Mutating a nanobody against bacterial ribosomal protein uL24

The nanobody covered a patch of strands and neighboring loops on uL24, a protein of the bacterial large ribosomal subunit. This surface mixed nonpolar side chains with lysines and glutamates. All structures and binding effects here were computed, and none was checked by experiment.

Target sequence: MYKRVKIRKGDTVKVIAGGNKGKTGTVMQVLRKDDRVLVENVNMVTKHVKPSPANPQGGIEKKEAPIHISNVMVVDASGNATRIGRRRGDDGKLVRYSKKSDQSLN

Starting nanobody: QVQLVESGGGLVQAGGSLRLSCAASGIIEDFINLAWYRQDPGKQRALVARIFHGGYISYDDSVKGRFTISRDNAKNTVHLQMNSLKPEDTAVYYCNAFDHSYFKDYWGQGTQVTVSS

Predicted starting complex, target first:
């Protein structure tokens, strides 16, 4: 059973630990099995593509490596890195909100 | 084992359109992005567009507004609709799948797109 991850695709997050600390980016995908996220242009790892008959020159590619959710925080509309709470919205459905600014999140 | 087969390439006049398709087999849904790359002879492959399982999409700036990437998870296919084609779009186009858990690429054999002026 996977843990429930509060971060969603499309969220802006800030990295709060490790070599990418301070970087921000948009969440491209949540990897729920591993409690990790892929953040566009953050945690870039250089991948050397070996030469092959189909690609004799090989090459260099840069790919986002997953980041554990404990190392990022969602950035709210005011630009604050924040923890996320849940509350009932006007339609009765649970809505995420910024605990720092009390603003609703989508 | 992931396998990718491209189709839809060909010769087209400048300003024309082509639709590339890529049939994928063996893909594990949640951690593989799908992409199109292109390559001129003697140059490195360059990213054209990416699409993630949940629908997040990014494009190279040179193709924004002209190309559209899409995927059909039920059929395990990815498409590249290429409109307003220019001679500089001439290249071999490769379908790519990238597994972020094992950090491994899978490549198709490529399909030639030639845009004449």
């Amino acid at each position: 059973m996977y843990k429930r991850v509060k971060i969603r695709k499309g969220d802006t997050v800030k990295v709060i630990a490790g070599g990418n600390k301070g970087k921000t980016g948009t969440v491209m995908q949540v990897l729920r099995k591993d409690d990790r996220v892929l953040v566009e242009n953050v945690n870039m790892v250089t991948k050397h593509v070996k030469p092959s008959p189909a690609n004799p020159q090989g090459g260099i590619e840069k790919k986002e490596a997953p980041i554990h959710i404990s190392n990022v925080m969602v950035v709210d509309a005011s630009g604050n890195a924040t923890r996320i709470g849940r509350r009932r919205g006007d339609d009765g459905k649970l809505v995420r909100y910024s605990k720092k600014s009390d603003q609703s999140l989508n | 084992q992931v396998q990718l087969v491209e189709s839809g390439g060909g010769l087209v006049q400048a300003g024309g359109s082509l639709r590339l398709s890529c049939a994928a087999s063996g893909i594990i849904e949640d951690f593989i992005n799908l992409a199109w790359y292109r390559q001129d002879p003697g140059k490195q492959r360059a990213l054209v567009a990416r699409i993630f399982h949940g629908g997040y999409i990014s494009y190279d700036d040179s193709v924004k507004g002209r190309f559209t990437i899409s995927r059909d998870n039920a059929k395990n296919t990815v498409h590249l609709q290429m409109n307003s084609l220019k001679p500089e779009d001439t290249a071999v186009y490769y379908c790519n799948a990238f597994d972020h858990s094992y950090f491994k690429d899978y490549w198709g054999q490529g399909t030639q797109v030639t845009v004449s002026s």

Numbering is sequential along each chain, not by an antibody scheme. Each mutant was built from and compared with the reference, the best design so far. Mutated residues are always the nanobody's, and their contact partners the target's.

The first mutant had phenylalanine in place of Arg50 and leucine in place of Phe52 in CDR2, plus tyrosine in place of Phe103 in CDR3. Arg50 had formed a salt bridge with target Glu64, Phe52 had rested on Met28 and Leu38, and Phe103 had nestled against Val45, Lys47, Lys63 and Ala65. Predicted binding was much weaker. No reliable pose emerged, and no single mutation could be blamed.

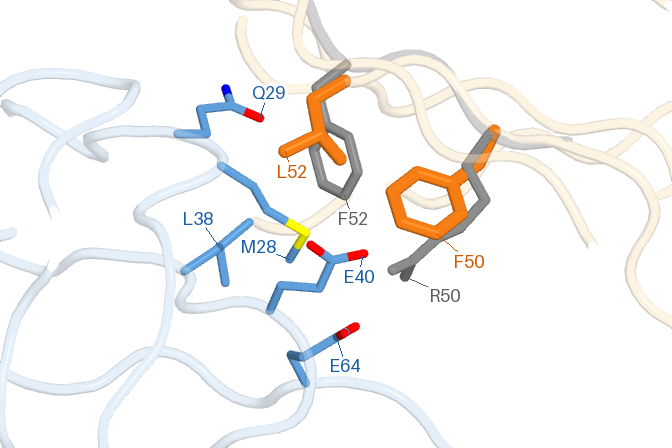
Phe50 and Leu52 overlaid on the reference pose near target Met28, Leu38 and Glu64, with old side chains gray, new ones orange and target residues blue. Here and below, any dashes link polar atoms that lie close in one sampled model; the text counts only contacts that most of the models share.

Tyrosine in place of Phe103 was then tried alone, at the patch around target Val45 and Ala65. It ranked far worse and could not be placed confidently. The added hydroxyl may have been costly to bury against nonpolar atoms.

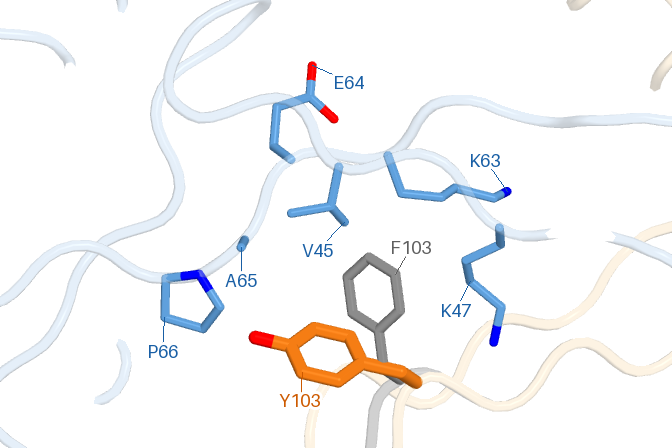
Tyrosine in place of Phe103, beside target Val45, Lys47, Lys63 and Ala65.

Leucine in place of Phe103 came with glycine in place of the salt-bridging Arg50 and leucine in place of Phe31, a CDR1 residue that grazed target Leu31. This mutant ranked far worse. Its pose was uncertain, but three smaller side chains plausibly left gaps.

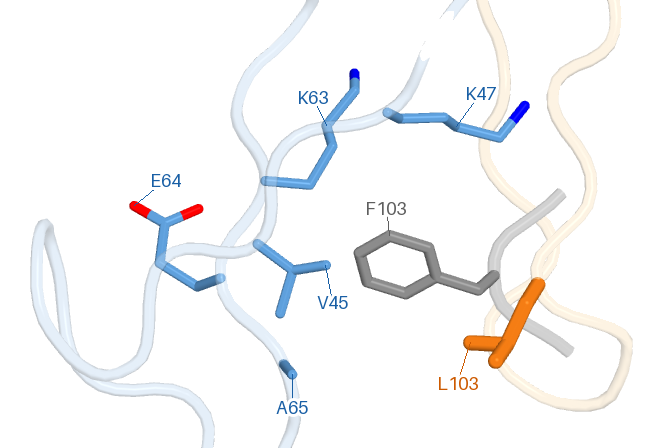
Leu103 overlaid on the reference pose near target Val45, Lys47 and Lys63.

With only leucine in place of Phe52, the ring over target Met28 and Leu38, predicted binding was much weaker. No dependable pose resulted. Leucine is also hydrophobic, so the ring's size or flatness probably mattered.

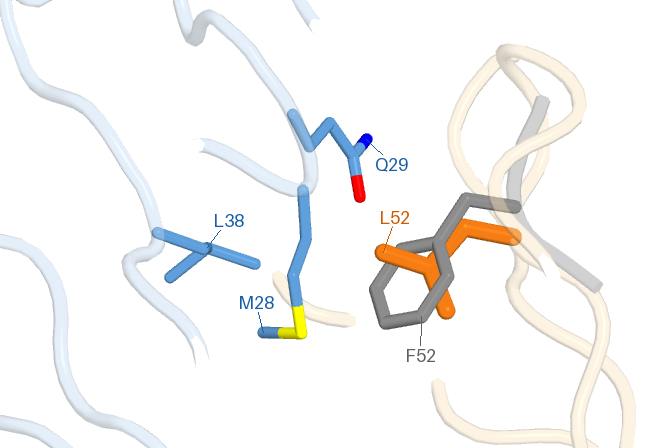
Leucine in place of Phe52, near target Met28, Gln29 and Leu38.

Another mutant combined serine in place of Gly54, phenylalanine in place of Tyr56 and isoleucine in place of Phe98. In CDR2, the Gly54 backbone had hydrogen-bonded to target Lys9, while Tyr56 lay against Lys9, Thr26 and Met28 and hydrogen-bonded to Glu40. In CDR3, Phe98 had leaned on Lys47 and Lys63. The mutant ranked worse, with no settled pose. Losing the tyrosine hydroxyl was one possible cause.

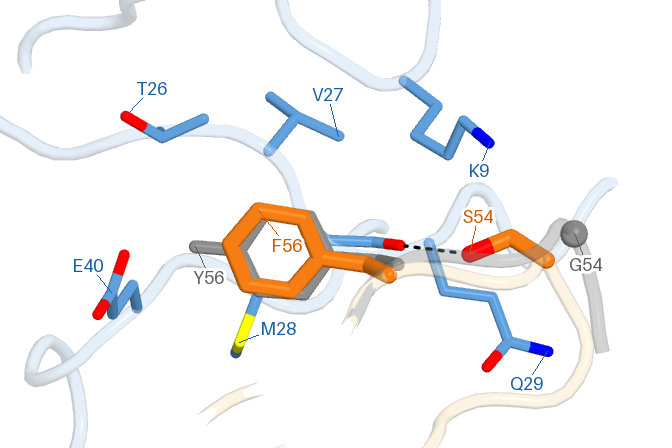
The Phe56 and Ser54 mutations near target Lys9, Thr26, Met28 and Glu40.

Valine in place of Arg50, glutamine in place of Tyr56 and leucine in place of Phe98 altered partners of target Glu64, Glu40 and Lys47, respectively. Predicted binding became much weaker. The model left the new contacts unresolved, though removing a charge and two rings likely cost both attraction and packing.

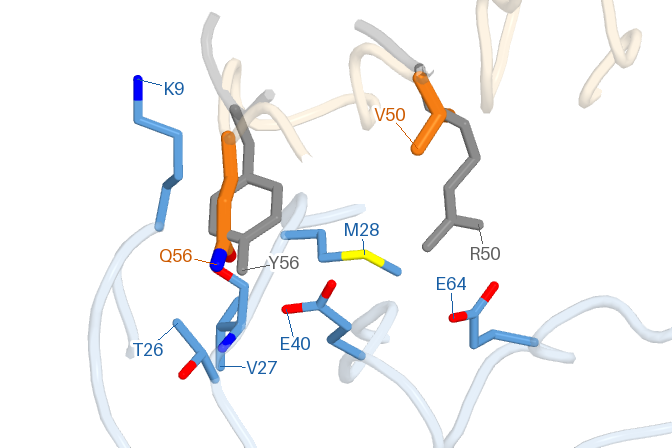
Gln56 and Val50 overlaid on the reference pose near target Met28, Glu40 and Glu64.

Next came alanine in place of Phe52, valine in place of Gly55 and phenylalanine in place of Asp105. Phe52 had covered target Met28, Gly55 had brushed Lys9, and Asp105 in CDR3 had formed salt bridges with Lys47 and Lys63. The result ranked far worse and lacked a trustworthy pose, perhaps because both a ring and an acid were gone.

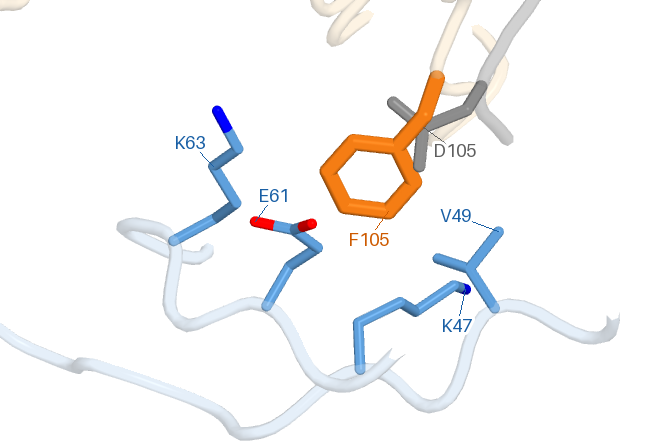
Phenylalanine in place of Asp105, near target Lys47, Glu61 and Lys63.

The CDR2 stretch facing target Lys9, Met28 and Glu40 then received tryptophan in place of Phe52, glutamine in place of Gly55 and arginine in place of Tyr56. Much weaker predicted binding followed. Three longer or bulkier side chains may have crowded the loop, although no firm pose showed this.

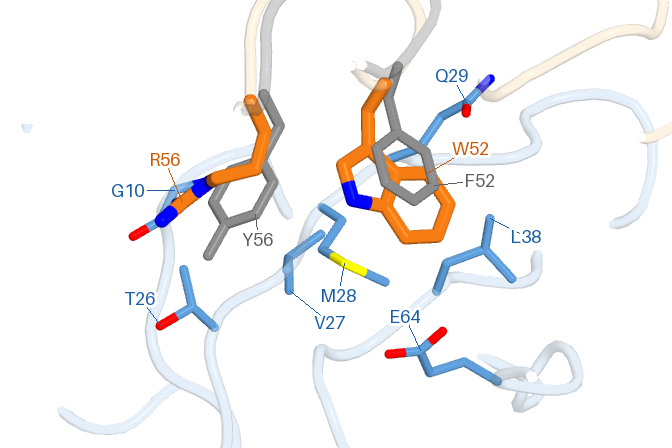
Arg56 and Trp52 overlaid on the reference pose near target Thr26, Met28 and Leu38.

Threonine in place of Ser58, which skimmed target Glu40, accompanied leucine in place of Phe98 and glutamate in place of Asp105, both partners of Lys47 and Lys63. This ranked far worse, again without a convincing pose. Charge was unchanged, which pointed toward shape or reach. The starting design remained the reference.

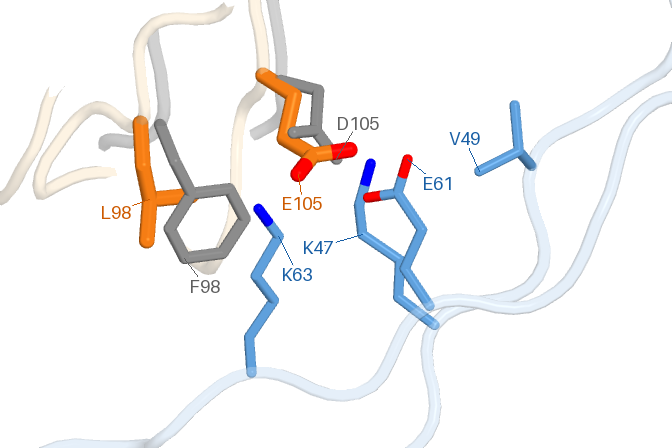
Glu105 and Leu98 overlaid on the reference pose near target Lys47, Glu61 and Lys63.

The next mutant carried glycine in place of His53, tryptophan in place of His100 and tryptophan in place of Phe103. His53 had scarcely reached target Gln29. In CDR3, His100 had touched Leu38 and hydrogen-bonded to the Glu64 backbone, while Phe103 occupied the Val45 patch. Predicted binding was stronger, and this became the reference.

Trp100 lay against target Leu31, Asp34 and Pro66, Trp103 kept the old ring's partners, and Gly53 stayed marginal. Framework Tyr37 lost a hydrogen bond to target Lys63. The larger rings probably buried more surface, but the three contributions could not be separated.

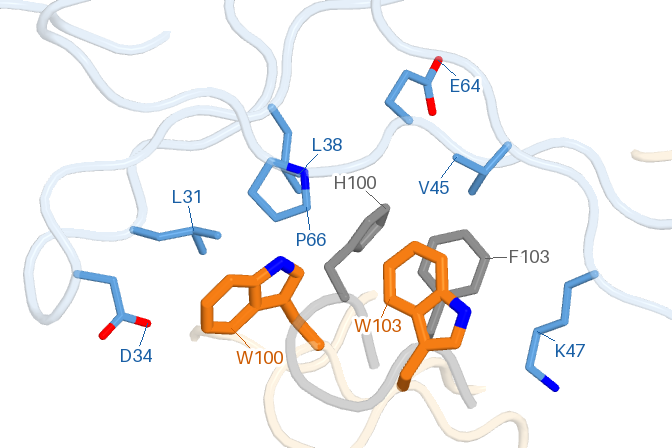
The Trp103 and Trp100 mutations among target Leu31, Asp34, Val45, Lys47 and Pro66.

Methionine in place of Trp103, the ring against target Val45, Lys47, Lys63 and Ala65, ranked worse. That packing gave way to a backbone hydrogen bond with Lys47, and nanobody Tyr37 regained its bond to Lys63. A flexible chain apparently covered this patch less well than a broad ring.

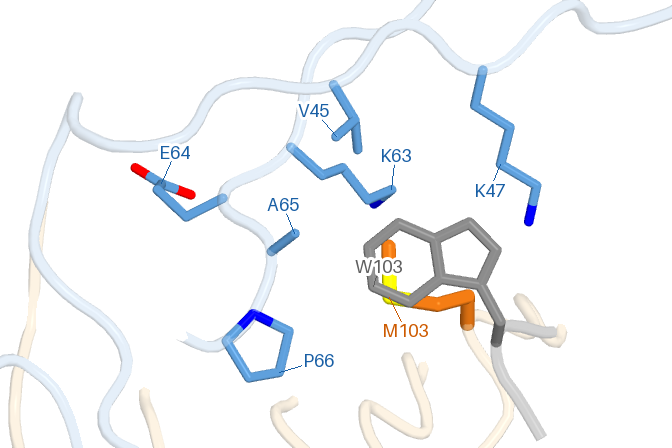
Methionine in place of Trp103, near target Val45, Lys47, Lys63 and Ala65.

Valine in place of Ser101 changed a CDR3 position with no persistent target contact. The mutant ranked better and became the reference. Valine made no steady contact either. Elsewhere, nanobody Arg50 gained packing against target Met28, while nanobody Gln39, Phe52 and Trp103 lost contacts with Asn55, Leu38 and Ala65, respectively. These shifts did not explain the gain.

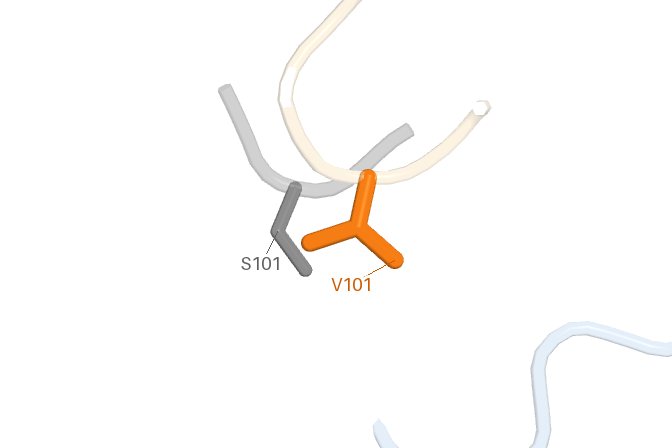
Valine in place of Ser101, with no target residue close enough to draw.

Threonine went in place of Asp105, which now paired with target Lys47 while sitting near the like-charged Glu61. Predicted binding was much weaker. Threonine hardly reached either, although nanobody Phe52 and Trp100 picked up contacts with Leu38 and Glu64. The salt bridge seemingly outweighed any repulsion.

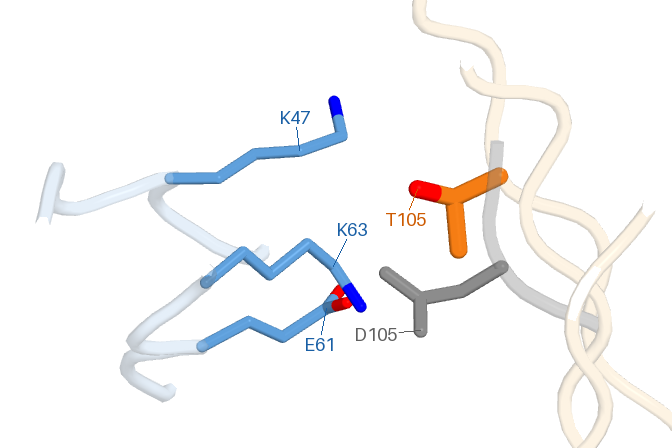
Threonine in place of Asp105, near target Lys47, Glu61 and Lys63.

Tyrosine in place of Phe31, phenylalanine in place of Tyr56 and glutamate in place of Asp105 were tried together. The old residues had, respectively, grazed target Leu31, hydrogen-bonded to Glu40 and paired with Lys47. The combination ranked far worse, and its pose was unresolved. The missing hydroxyl at 56 and the longer acid were both suspects, but neither was tested alone.

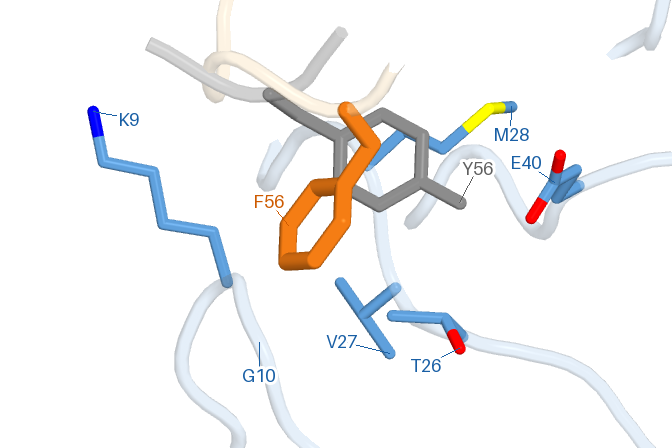
Phenylalanine in place of Tyr56, near target Thr26, Met28 and Glu40.

Leucine in place of Phe52 returned on the newer reference, where the ring touched target Met28 and Gln29. Predicted binding was again much weaker. Leucine retained only Met28, and nanobody Arg50, Tyr56 and Trp100 lost packing against Met28, Thr26 and Lys63, respectively. This suggested that the ring helped seat the wider interface.

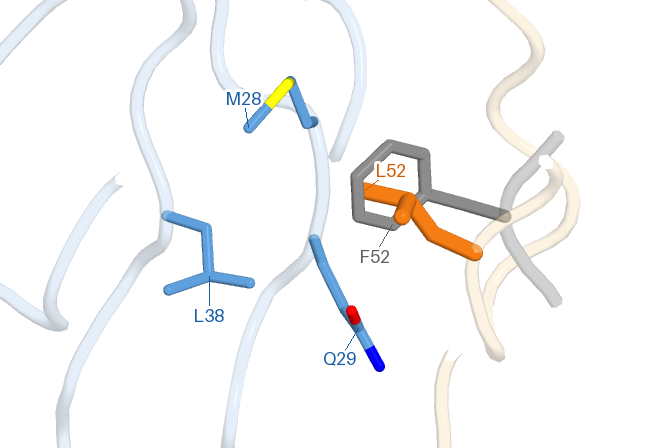
Leucine in place of Phe52, beside target Met28, Gln29 and Leu38.

Arginine in place of Ser58 lengthened a CDR2 side chain that had only skimmed target Glu40. It ranked better and was carried forward. Arg58 lay across Met28 and formed salt bridges with Glu40 and Glu64, so its long stem and charged tip probably suited this mixed surface. Nanobody Arg50 gave up Met28 and Glu64 and sat near the like-charged Lys63. In CDR1, Phe31 gained packing against target Lys33, and Asn33 a hydrogen bond to target Gln29.

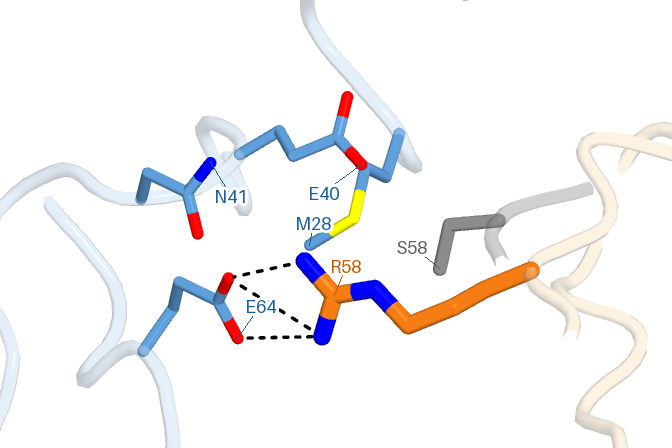
Arginine in place of Ser58, near target Met28, Glu40 and Glu64.

Tryptophan in place of Phe52 enlarged the ring now resting on target Met28, Gln29 and Leu38. The mutant ranked far worse. Trp52 lost Leu38, both new CDR1 contacts vanished, and nanobody Tyr56 left Lys9. Nanobody Arg50, Trp100 and Asp105 gained contacts with Glu61, Pro66 and Lys63, respectively, so the extra bulk may have shifted the whole fit.

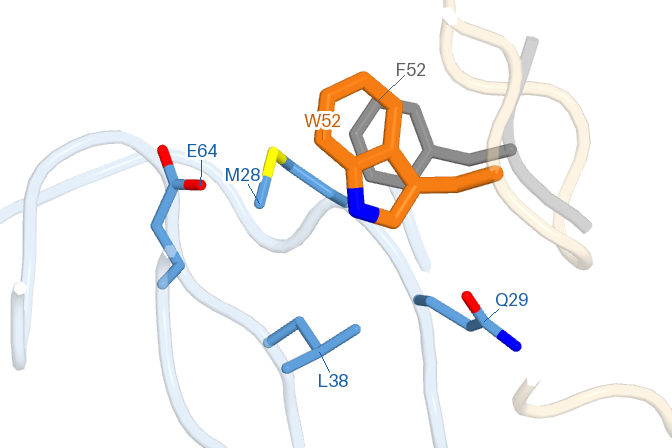
Tryptophan in place of Phe52, near target Met28, Gln29 and Leu38.

The best design thus carried Gly53, Arg58, Trp100, Val101 and Trp103. It ranked far better than the start, and its interface was modeled with confidence.

Final nanobody: QVQLVESGGGLVQAGGSLRLSCAASGIIEDFINLAWYRQDPGKQRALVARIFGGGYIRYDDSVKGRFTISRDNAKNTVHLQMNSLKPEDTAVYYCNAFDWVYWKDYWGQGTQVTVSS

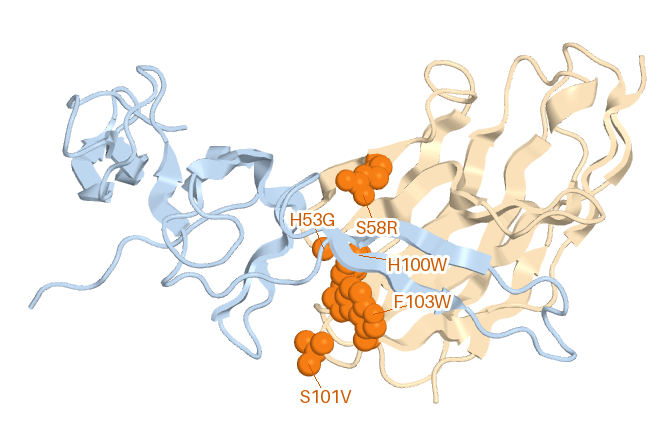
The whole final complex, with the target pale blue, the nanobody pale orange and mutated side chains as orange spheres.

Overall, the predictions favored aromatic packing flanked by well-placed charges. In CDR2, that meant phenylalanine at 52 over target Met28 and Leu38, tyrosine at 56 bonded to Glu40, and arginine at 58 reaching Glu40 and Glu64. In CDR3, it meant Phe98 and Trp103 against target Lys47 and Lys63, Trp100 over Leu31 and Leu38, and aspartate at 105 paired with Lys47. Valine was preferred at 101, where it ultimately touched target Lys33. Framework residues 37, 42, 44 and 45 added contacts along the target stretch from Ala54 to Glu61.

The clearest things to avoid were leucine or tryptophan at 52, tyrosine or methionine at 103, and threonine at 105. The case for Tyr56, Phe98 and Trp100 was less direct, because those positions changed only alongside others.